# Designing an antibody Fv against a LytTR family protein

The target is the LytTR family transcriptional regulator DNA-binding domain-containing protein from Brochothrix thermosphacta: MSKKIRLPCENILYFEKKRRLVIITTLHEVFSPYLTTTEVLKQLDTSFIQIHRSYIINSRYVINSGNNKVTVTDSHEEIINLPIGRTFQQSVKQKLRRL

The starting Fv, numbered sequentially along each chain: VH: EVQLVESGGGLVQPGGSLRLSCAASGFTFSDAWMNWVRQAPGKGLEWVGEIKTKAKDYTTHYAESVKGRFTISRDDSKNSLYLQMNSLKTEDTAVYYCARGNQPYISLGGVYPDDMPWGQGTTVTVSS VL: DIVMTQTPLSLSVTPGQPASISCKSSQSLGSGYVPTQLNWVLQKPGQSPQRLIYEVSNRDSGVPDRFSGSGSGTDFTLKISRVEAEDVGVYYCMQSLNLITFGQGTKLEIK

Backbone model:
């Protein structure tokens, strides 16, 4: 890409890793840059939690969490259920309890 | 094209009040943290305060020199930023500018159209 | 609060000669994970301020390539390779990591 696009972190709902792409779902639109999850996590603050090898969520938009899923919404209009990976269950439980 | 246009300045006596406006266009105003910056005659630039977005509960912060006297607000439906100035002092005499603020973001490659011209400002004169 | 200190505060330059302005911050303006939030702003005589450089070294649109920024940590530099008459004005460094703080300004004049 020859363009630099600036995405305010507060507008990001979650990231999804698909092969060489990271799908970034925001309040306004979706982006699909070539990134690794490691590169994404380096730019994020503690409000973002990796819940699965393929998913990083913004805890600001979490409305519900269970043992194996997290529910995210953008002002209660769209409901998105994302799985919690087995190796992430304890860290997610701790991080969401603090929030 | 990003545009920020300040208005509402004028002559006011010490102890008086004045309300400044800033009209925004060319970007999604409701997603941007906003600031007021001022410049007294012959002096440098001084940050006045900020207001964040709805996502941050419209939280405000102020320079110590204006805290308790100035109030920043916004109306996202009108793409407008406001500065209510009360208990004005002669040292508040300045040109007042509005500007987009810093906020956490992720950069995706390429050239960001980050043209953020400062308007001509609006002049506030506090004099007896 | 983050304090920004500029040197020199005044600079008189013969046209065609280089100019260099230093800016030091009281604390680091970024990390390897957060882009360094150091900006340079120019206010030409009788005009409103306009940003020249963001994130240390990125020129804004329309800024000539004779302007370059560099630095890291707490030490930053703006260089003008060949000063022209249109470059006169006051140059500010500005941090935008935690709120906004300006340096004192450096007045650039042509002699």
């Amino acid at each position: 890409m020859s363009k630099k696009i600036r995405l305010p972190c507060e507008n990001i709902l979650y990231f999804e890793k698909k092969r060489r792409l990271v799908i970034i779902t925001t309040l306004h639109e979706v982006f699909s840059p070539y990134l690794t999850t490691t590169e994404v996590l380096k730019q994020l603050d503690t409000s973002f939690i990796q819940i699965h090898r393929s998913y990083i969520i913004n805890s600001r938009y979490v409305i519900n969490s269970g043992n194996n899923k997290v529910t995210v919404t953008d002002s209660h209009e769209e409901i998105i259920n994302l799985p919690i990976g087995r190796t992430f269950q304890q860290s997610v439980k701790q991080k969401l309890r603090r929030l | 094209e990003v545009q920020l246009v300040e208005s509402g300045g004028g002559l006011v006596q010490p102890g008086g009040s004045l309300r400044l406006s800033c009209a925004a266009s060319g970007f999604t105003f409701s997603d941007a943290w906003m600031n007021w910056v001022r410049q007294a005659p012959g002096k440098g630039l001084e940050w006045v305060g900020e207001i964040k977005t709805k996502a941050k509960d419209y939280t405000t912060h102020y320079a110590e020199s204006v805290k308790g006297r100035f109030t920043i607000s916004r109306d996202d439906s009108k793409n407008s930023l406001y500065l209510q100035m009360n208990s004005l002092k002669t040292e508040d005499t300045a040109v007042y500018y509005c500007a987009r603020g810093n906020q956490p973001y992720i950069s995706l490659g390429g050239v960001y159209p980050d043209d953020m011209p400062w308007g001509q400002g609006t002049t506030v004169t506090v004099s007896s | 609060d983050i304090v920004m200190t500029q040197t020199p505060l005044s600079l008189s330059v013969t046209p065609g000669q280089p100019a260099s302005i230093s800016c030091k911050s009281s604390q680091s303006l970024g990390s390897g994970y957060v882009p360094t939030q150091l900006n340079w702003v120019l206010q030409k005589p009788g005009q409103s301020p306009q940003r020249l450089i963001y994130e240390v070294s990125n020129r804004d649109s329309g800024v000539p390539d004779r302007f370059s920024g560099s630095g890291s940590g707490t030490d930053f530099t703006l260089k003008i390779s060949r000063v022209e008459a249109e470059d006169v004005g006051v140059y500010y460094c500005m941090q935008s990591l935690n709120l906004i703080t300006f340096g004192q300004g450096t007045k650039l004049e042509i002699k």

Every structure here is a computed model, and every binding outcome is a prediction rather than a measurement.

## Step 1

Problem: Does changing heavy-chain Asp31 to Asn make a stronger binder?

Solution: No, it is predicted to be weaker. The change removes a negative charge from CDR-H1, but neither version docks reliably enough to explain why. The starting design remains the parent sequence, the best so far.

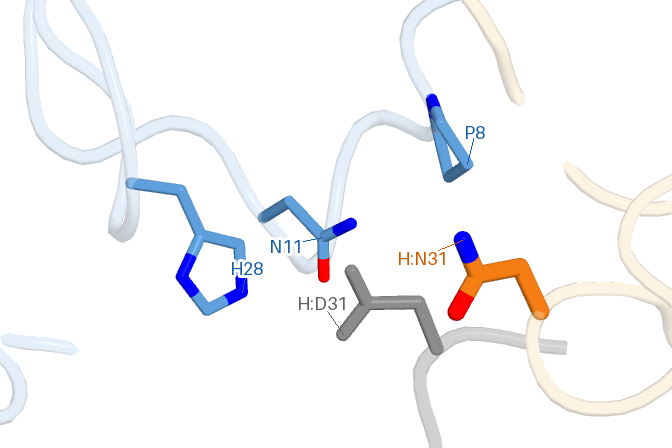
Heavy-chain Asp31 to Asn, with the old side chain gray, the new one orange, and target Pro8, Asn11 and His28 blue. These views use one predicted model apiece and draw its polar contacts as dashes; the text counts only contacts that most of the models share.

## Step 2

Problem: Does heavy-chain Pro104 to Phe hurt binding?

Solution: Yes, it hurts predicted binding. Losing proline may loosen CDR-H3, though neither complex is certain enough to show this. Pro104 stays.

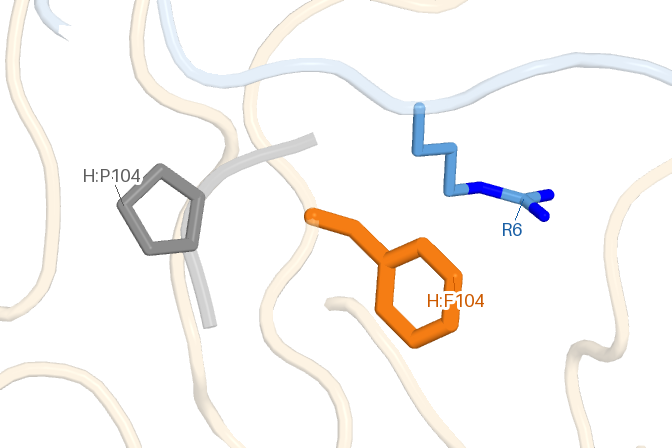
Heavy-chain Pro104 to Phe near target Arg6, with the old binder laid onto the new pose.

## Step 3

Problem: With heavy-chain Thr53 to His and Tyr112 to Asp, is the Fv a weaker or stronger partner?

Solution: Weaker, the prediction suggests. CDR-H2 and CDR-H3 change together, and no trustworthy contacts help apportion the blame. Neither change is kept.

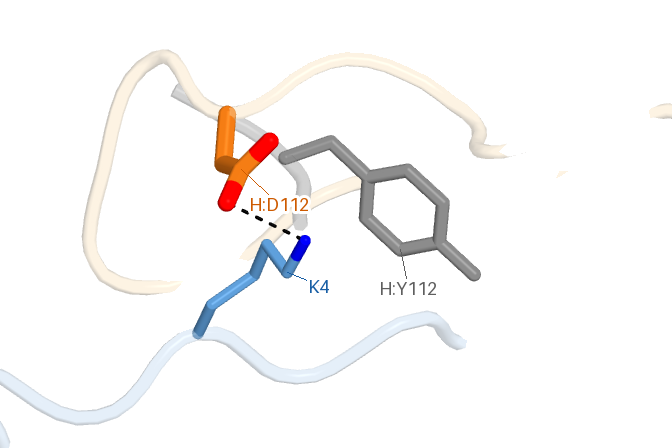
Heavy-chain Tyr112 to Asp near target Lys4, with the old binder superimposed on the new pose.

## Step 4

Problem: Rank heavy-chain Gly110 to Phe against the parent sequence: which binds more strongly?

Solution: The parent sequence, as modelled. CDR-H3 may need glycine's flexibility here, but the binding geometry is unresolved in both. Gly110 stays.

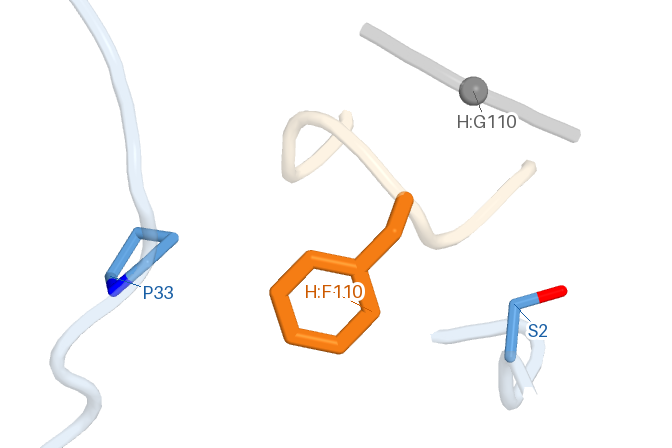
Heavy-chain Gly110 to Phe with target Ser2 and Pro33, the old binder overlaid on the new pose.

## Step 5

Problem: Assume we change heavy-chain Asp31 to Ile. Is binding predicted to drop?

Solution: Yes, it is. Both a polar amide and a hydrocarbon now fall short of aspartate, hinting that its charge matters, although dependable contacts are still lacking. Asp31 stays.

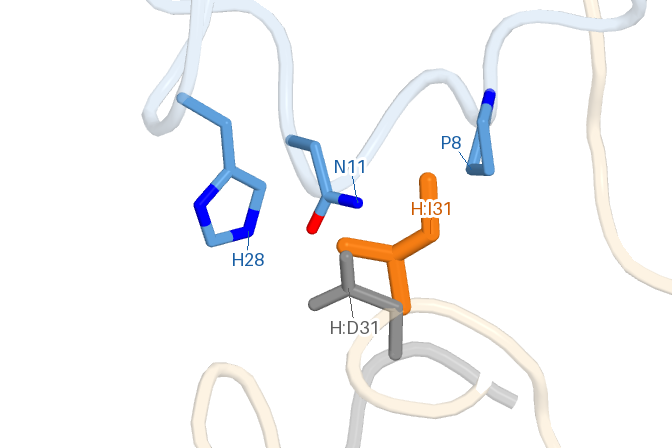
Heavy-chain Asp31 to Ile beside target Pro8, Asn11 and His28.

## Step 6

Problem: Do heavy-chain Gly101 to Phe and Ile106 to Val make a stronger binder?

Solution: No, a weaker one is predicted. With no settled placement on the target, we cannot separate these two CDR-H3 changes. Both are dropped.

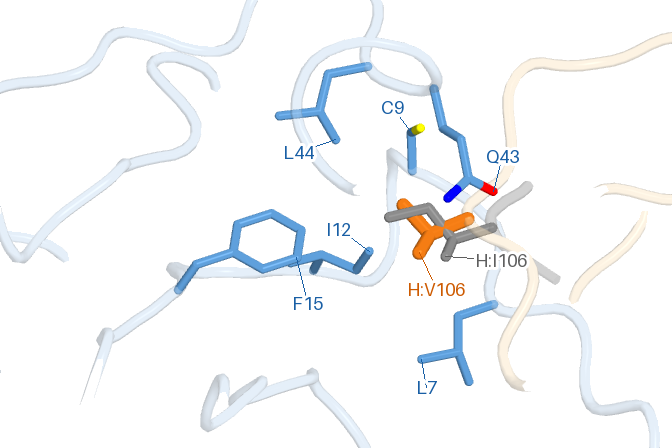
Heavy-chain Ile106 to Val among target Leu7, Ile12, Phe15 and Leu44.

## Step 7

Problem: Does heavy-chain Ile106 to Phe hurt binding?

Solution: No, it greatly helps predicted binding. The previously uncertain complex becomes well defined. Phe106, in CDR-H3, makes a backbone-to-backbone hydrogen bond with target Leu7 and nestles among target Ile12, Phe15, Ile24, Leu35, Val40, Gln43 and Leu44. The broad aromatic ring probably fills this largely hydrophobic pocket better than isoleucine, anchoring the loop. This variant becomes the parent sequence.

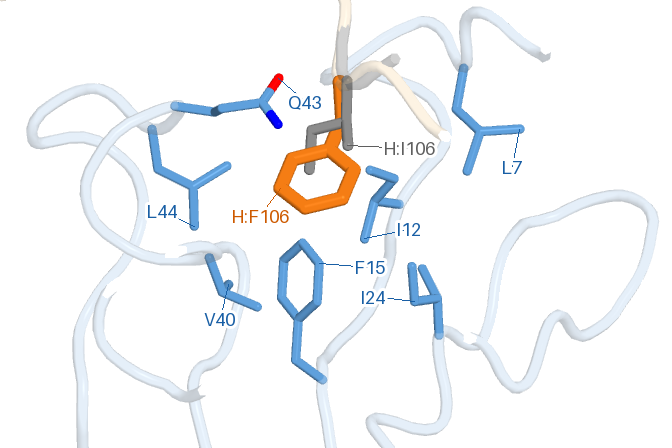
Heavy-chain Ile106 to Phe among target Leu7, Ile12, Phe15, Ile24 and Val40.

## Step 8

Problem: Does heavy-chain Phe106 to His give a weaker or stronger partner?

Solution: Far weaker, by prediction. The pocket contacts and the bond to target Leu7 give way to an uncertain complex. Histidine is aromatic too, but presumably too polar to bury among these hydrocarbon side chains. Phe106 stays.

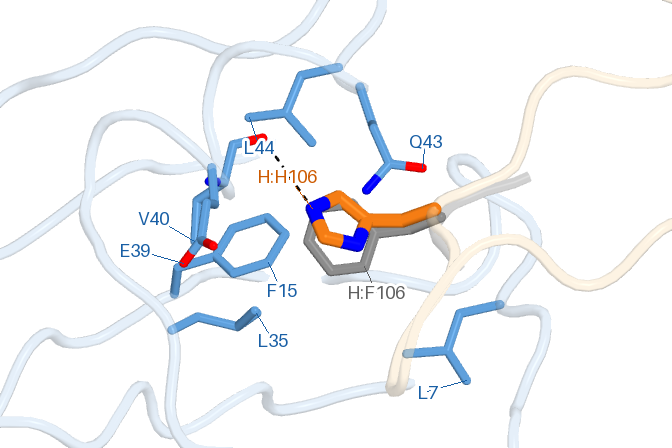
Heavy-chain Phe106 to His among target Leu7, Phe15, Leu35 and Val40.

## Step 9

Problem: Which binds more strongly, the heavy-chain Asp31 to Thr variant or the parent sequence?

Solution: The parent sequence is predicted to. Asp31 hydrogen-bonds to target Asn11 and His28, whereas threonine only grazes target Glu10 and Asn11. Its hydroxyl apparently cannot replace the carboxylate. Elsewhere, heavy-chain Phe106 loses contact with target Leu44, and heavy-chain Leu108 trades target Leu7 and Phe31 for Leu35. We keep Asp31.

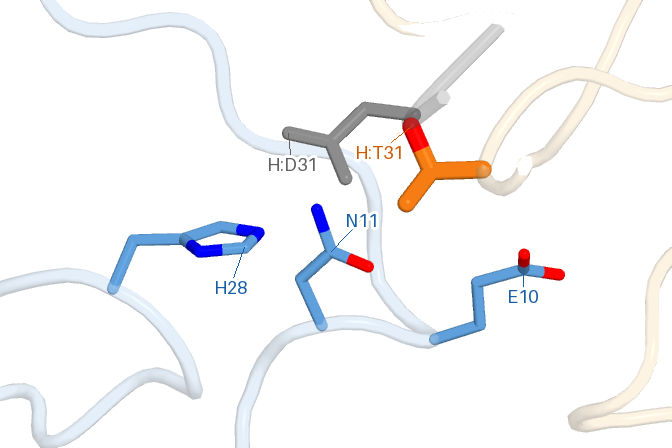
Heavy-chain Asp31 to Thr beside target Glu10, Asn11 and His28.

## Step 10

Problem: Suppose we change heavy-chain Phe106 to Leu. Is binding predicted to drop?

Solution: Yes, sharply. Phenylalanine sits securely in the target's pocket, but the leucine variant finds no convincing placement. Since isoleucine also fares poorly, hydrophobicity alone seems insufficient, and the ring's size and flat shape probably matter. Phe106 stays.

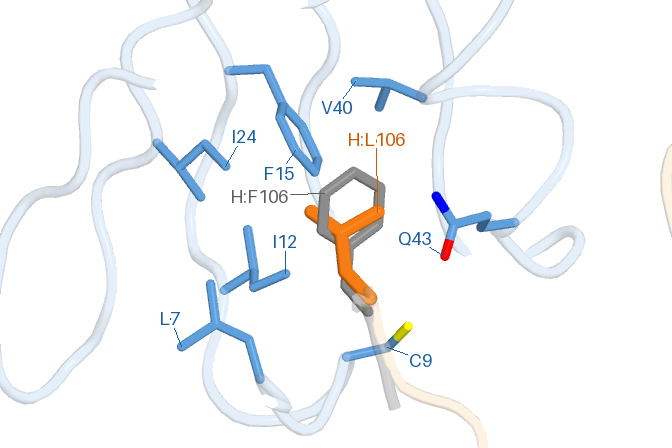
Heavy-chain Phe106 to Leu among target Leu7, Ile12, Phe15 and Ile24.

## Step 11

Problem: Is the variant with heavy-chain Val111 to Asp and Pro113 to Asp a stronger binder?

Solution: Yes, it is predicted to be stronger. In CDR-H3, position 111 brushes target Lys4 before and after, while Asp113 gains a light contact with that lysine that proline lacks. Added negative charge near lysine may help, but no salt bridge appears, and neither change can be credited alone. Both enter the parent sequence.

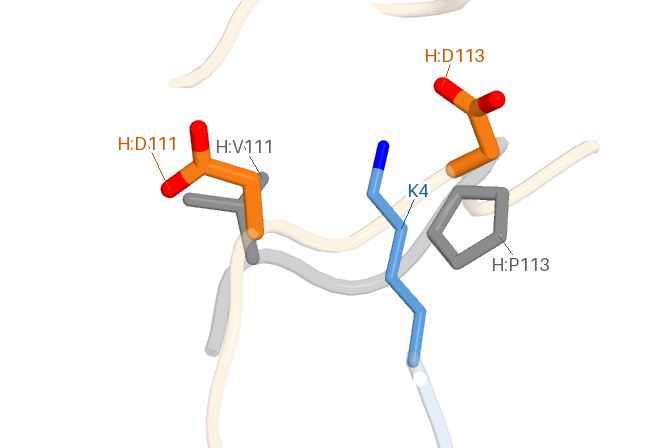
Heavy-chain Val111 to Asp and Pro113 to Asp near target Lys4.

## Step 12

Problem: Does heavy-chain Ala55 to Pro hurt binding?

Solution: No, it helps in the model. Like alanine, proline rests against target Glu10, and the backbone now also hydrogen-bonds to target Arg60. Proline's ring may stiffen CDR-H2 in a shape that offers its carbonyl to the arginine. Pro55 is carried forward.

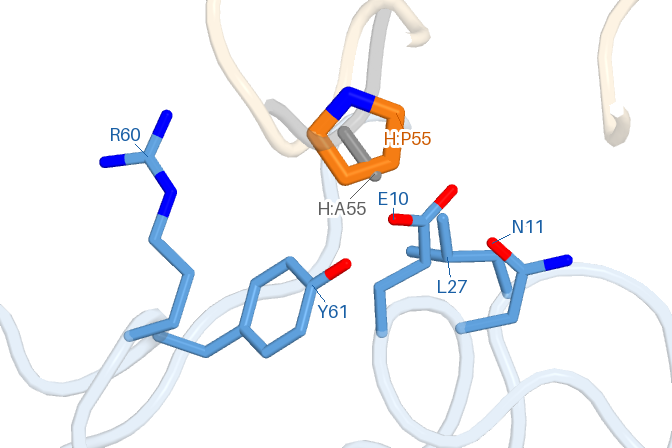
Heavy-chain Ala55 to Pro near target Glu10, Arg60 and Tyr61.

## Step 13

Problem: Do heavy-chain Thr53 to His and Tyr105 to Ile give a weaker or stronger partner?

Solution: Much weaker, the model suggests. In the parent sequence, Thr53 hydrogen-bonds to target Glu10, and Tyr105 of CDR-H3 lies against target Arg6, Leu7 and Pro8. The variant has no reliable docking. Losing either interaction could matter, and His53 is also paired with another change in step 3, so its effect remains unknown. Both changes are discarded.

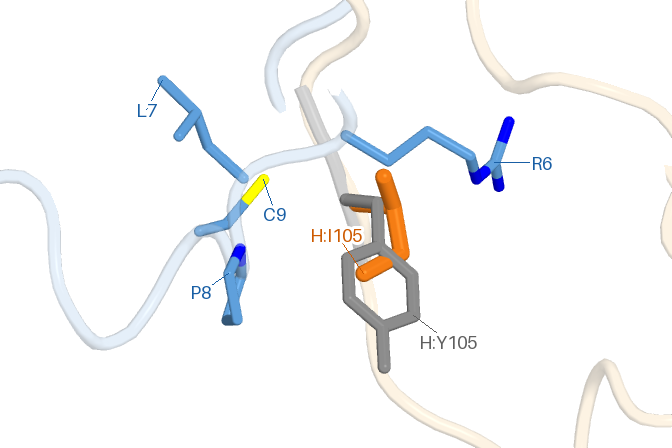
Heavy-chain Tyr105 to Ile beside target Arg6, Leu7, Pro8 and Cys9.

## Step 14

Problem: Rank heavy-chain Gln103 to Tyr against the parent sequence: which binds more strongly?

Solution: The parent sequence, by a wide predicted margin. Gln103 only skims target Pro8 and Glu10, yet tyrosine leaves the complex ill defined. Such light contacts do not explain the loss; perhaps the ring crowds the interface or distorts CDR-H3. Gln103 stays.

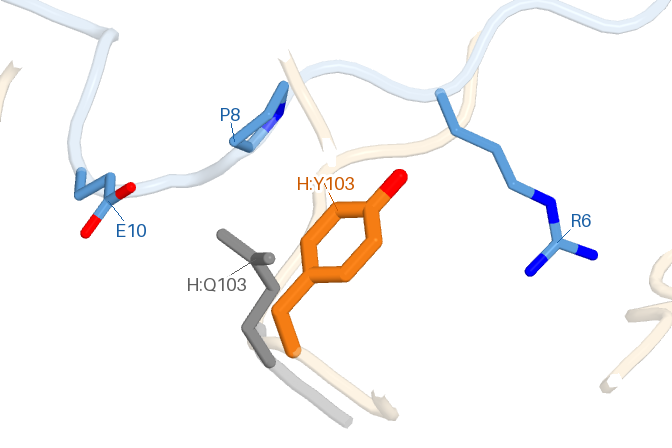
Heavy-chain Gln103 to Tyr near target Arg6, Pro8 and Glu10.

## Step 15

Problem: Assume we introduce heavy-chain Lys56 to Ser. Is binding predicted to drop?

Solution: No, it is predicted to rise. Lysine merely leans on target Glu10, while serine hydrogen-bonds to it. A well-placed hydroxyl in CDR-H2 seems worth more than a long, flexible opposite charge, even though heavy-chain Asp57 loses its salt bridge with target Arg60. Ser56 joins the parent sequence.

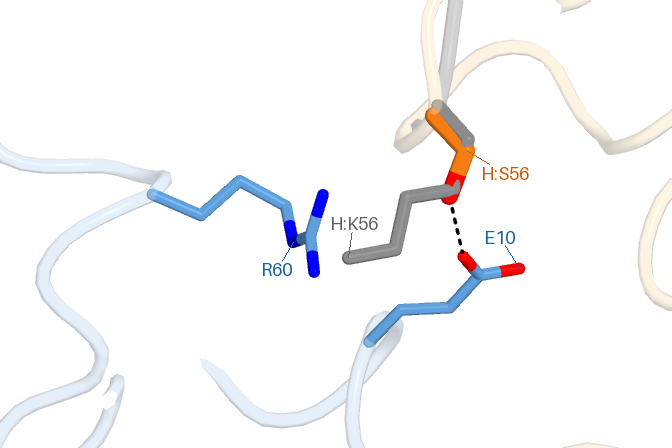
Heavy-chain Lys56 to Ser near target Glu10 and Arg60.

## Step 16

Problem: Do heavy-chain Asp111 to Pro and Tyr112 to Pro make a stronger binder?

Solution: No, predicted binding is about the same. Asp111 by now shares a backbone hydrogen bond with target Lys4, which Pro111 only brushes. Tyr112 contacts target Lys4 and Arg6, while Pro112 retains just Arg6. The contacts do not explain why these losses cost so little. The parent sequence stands.

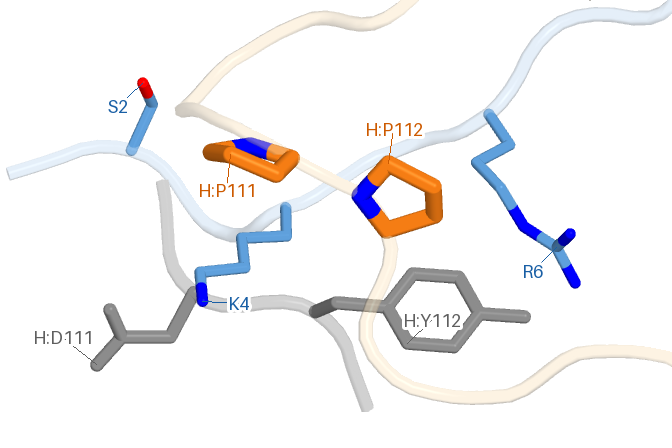
Heavy-chain Asp111 to Pro and Tyr112 to Pro near target Ser2, Lys4 and Arg6.

## Step 17

Problem: Does heavy-chain Asp113 to Glu hurt binding?

Solution: No, predicted binding is essentially unchanged. Aspartate's glancing contact with target Lys4 disappears, and glutamate makes no lasting contact of its own. With the charge preserved, side-chain length seems unimportant here. Asp113 stays.

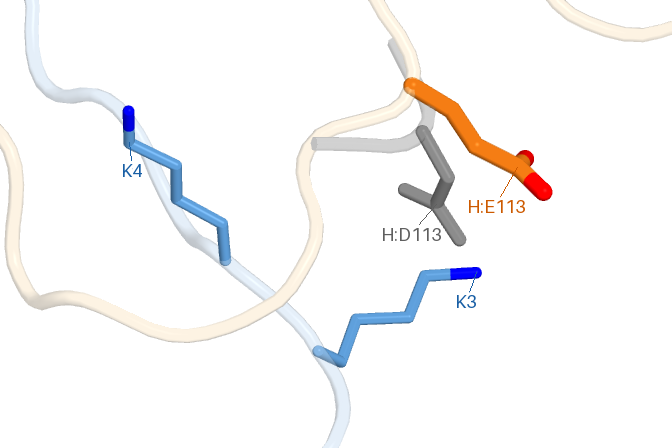
Heavy-chain Asp113 to Glu near target Lys3 and Lys4.

## What this target wants

The best design carries heavy-chain Ala55 to Pro, Lys56 to Ser, Ile106 to Phe, Val111 to Asp and Pro113 to Asp, with the light-chain sequence unchanged. It is predicted to bind far better than the start.

Its sequence: VH: EVQLVESGGGLVQPGGSLRLSCAASGFTFSDAWMNWVRQAPGKGLEWVGEIKTKPSDYTTHYAESVKGRFTISRDDSKNSLYLQMNSLKTEDTAVYYCARGNQPYFSLGGDYDDDMPWGQGTTVTVSS VL: DIVMTQTPLSLSVTPGQPASISCKSSQSLGSGYVPTQLNWVLQKPGQSPQRLIYEVSNRDSGVPDRFSGSGSGTDFTLKISRVEAEDVGVYYCMQSLNLITFGQGTKLEIK

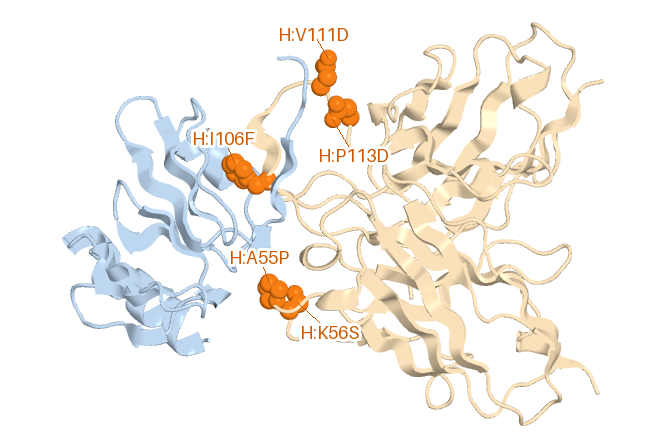
The final complex, with the target pale blue, the binder pale orange and the changed side chains as orange spheres.

Above all, the predictions favor a large, nonpolar aromatic ring, phenylalanine, at heavy-chain position 106. Around it, heavy-chain Pro104, Phe106, Leu108 and Asp111 pair their backbones with target Cys9, Leu7, Ile5 and Lys4, respectively. Heavy-chain Tyr105, Leu108 and Tyr112 add packing through bulky side chains.

They also favor hydrogen-bond donors around target Glu10, supplied by heavy-chain Trp33, Thr53 and Ser56, with the rigid Pro55 alongside. Heavy-chain Asp31 suits target Asn11 and His28, and acidic residues at heavy-chain 111 and 113 help when introduced together, though that stretch tolerates some variation.

In the heavy chain, the predictions argue against Ile, Leu or His at 106, against Asn, Ile or Thr at 31, against Tyr at 103, and against combining His53 with Ile105. Phe at 104 or 110 is also disfavored, although that evidence comes only from poorly defined complexes.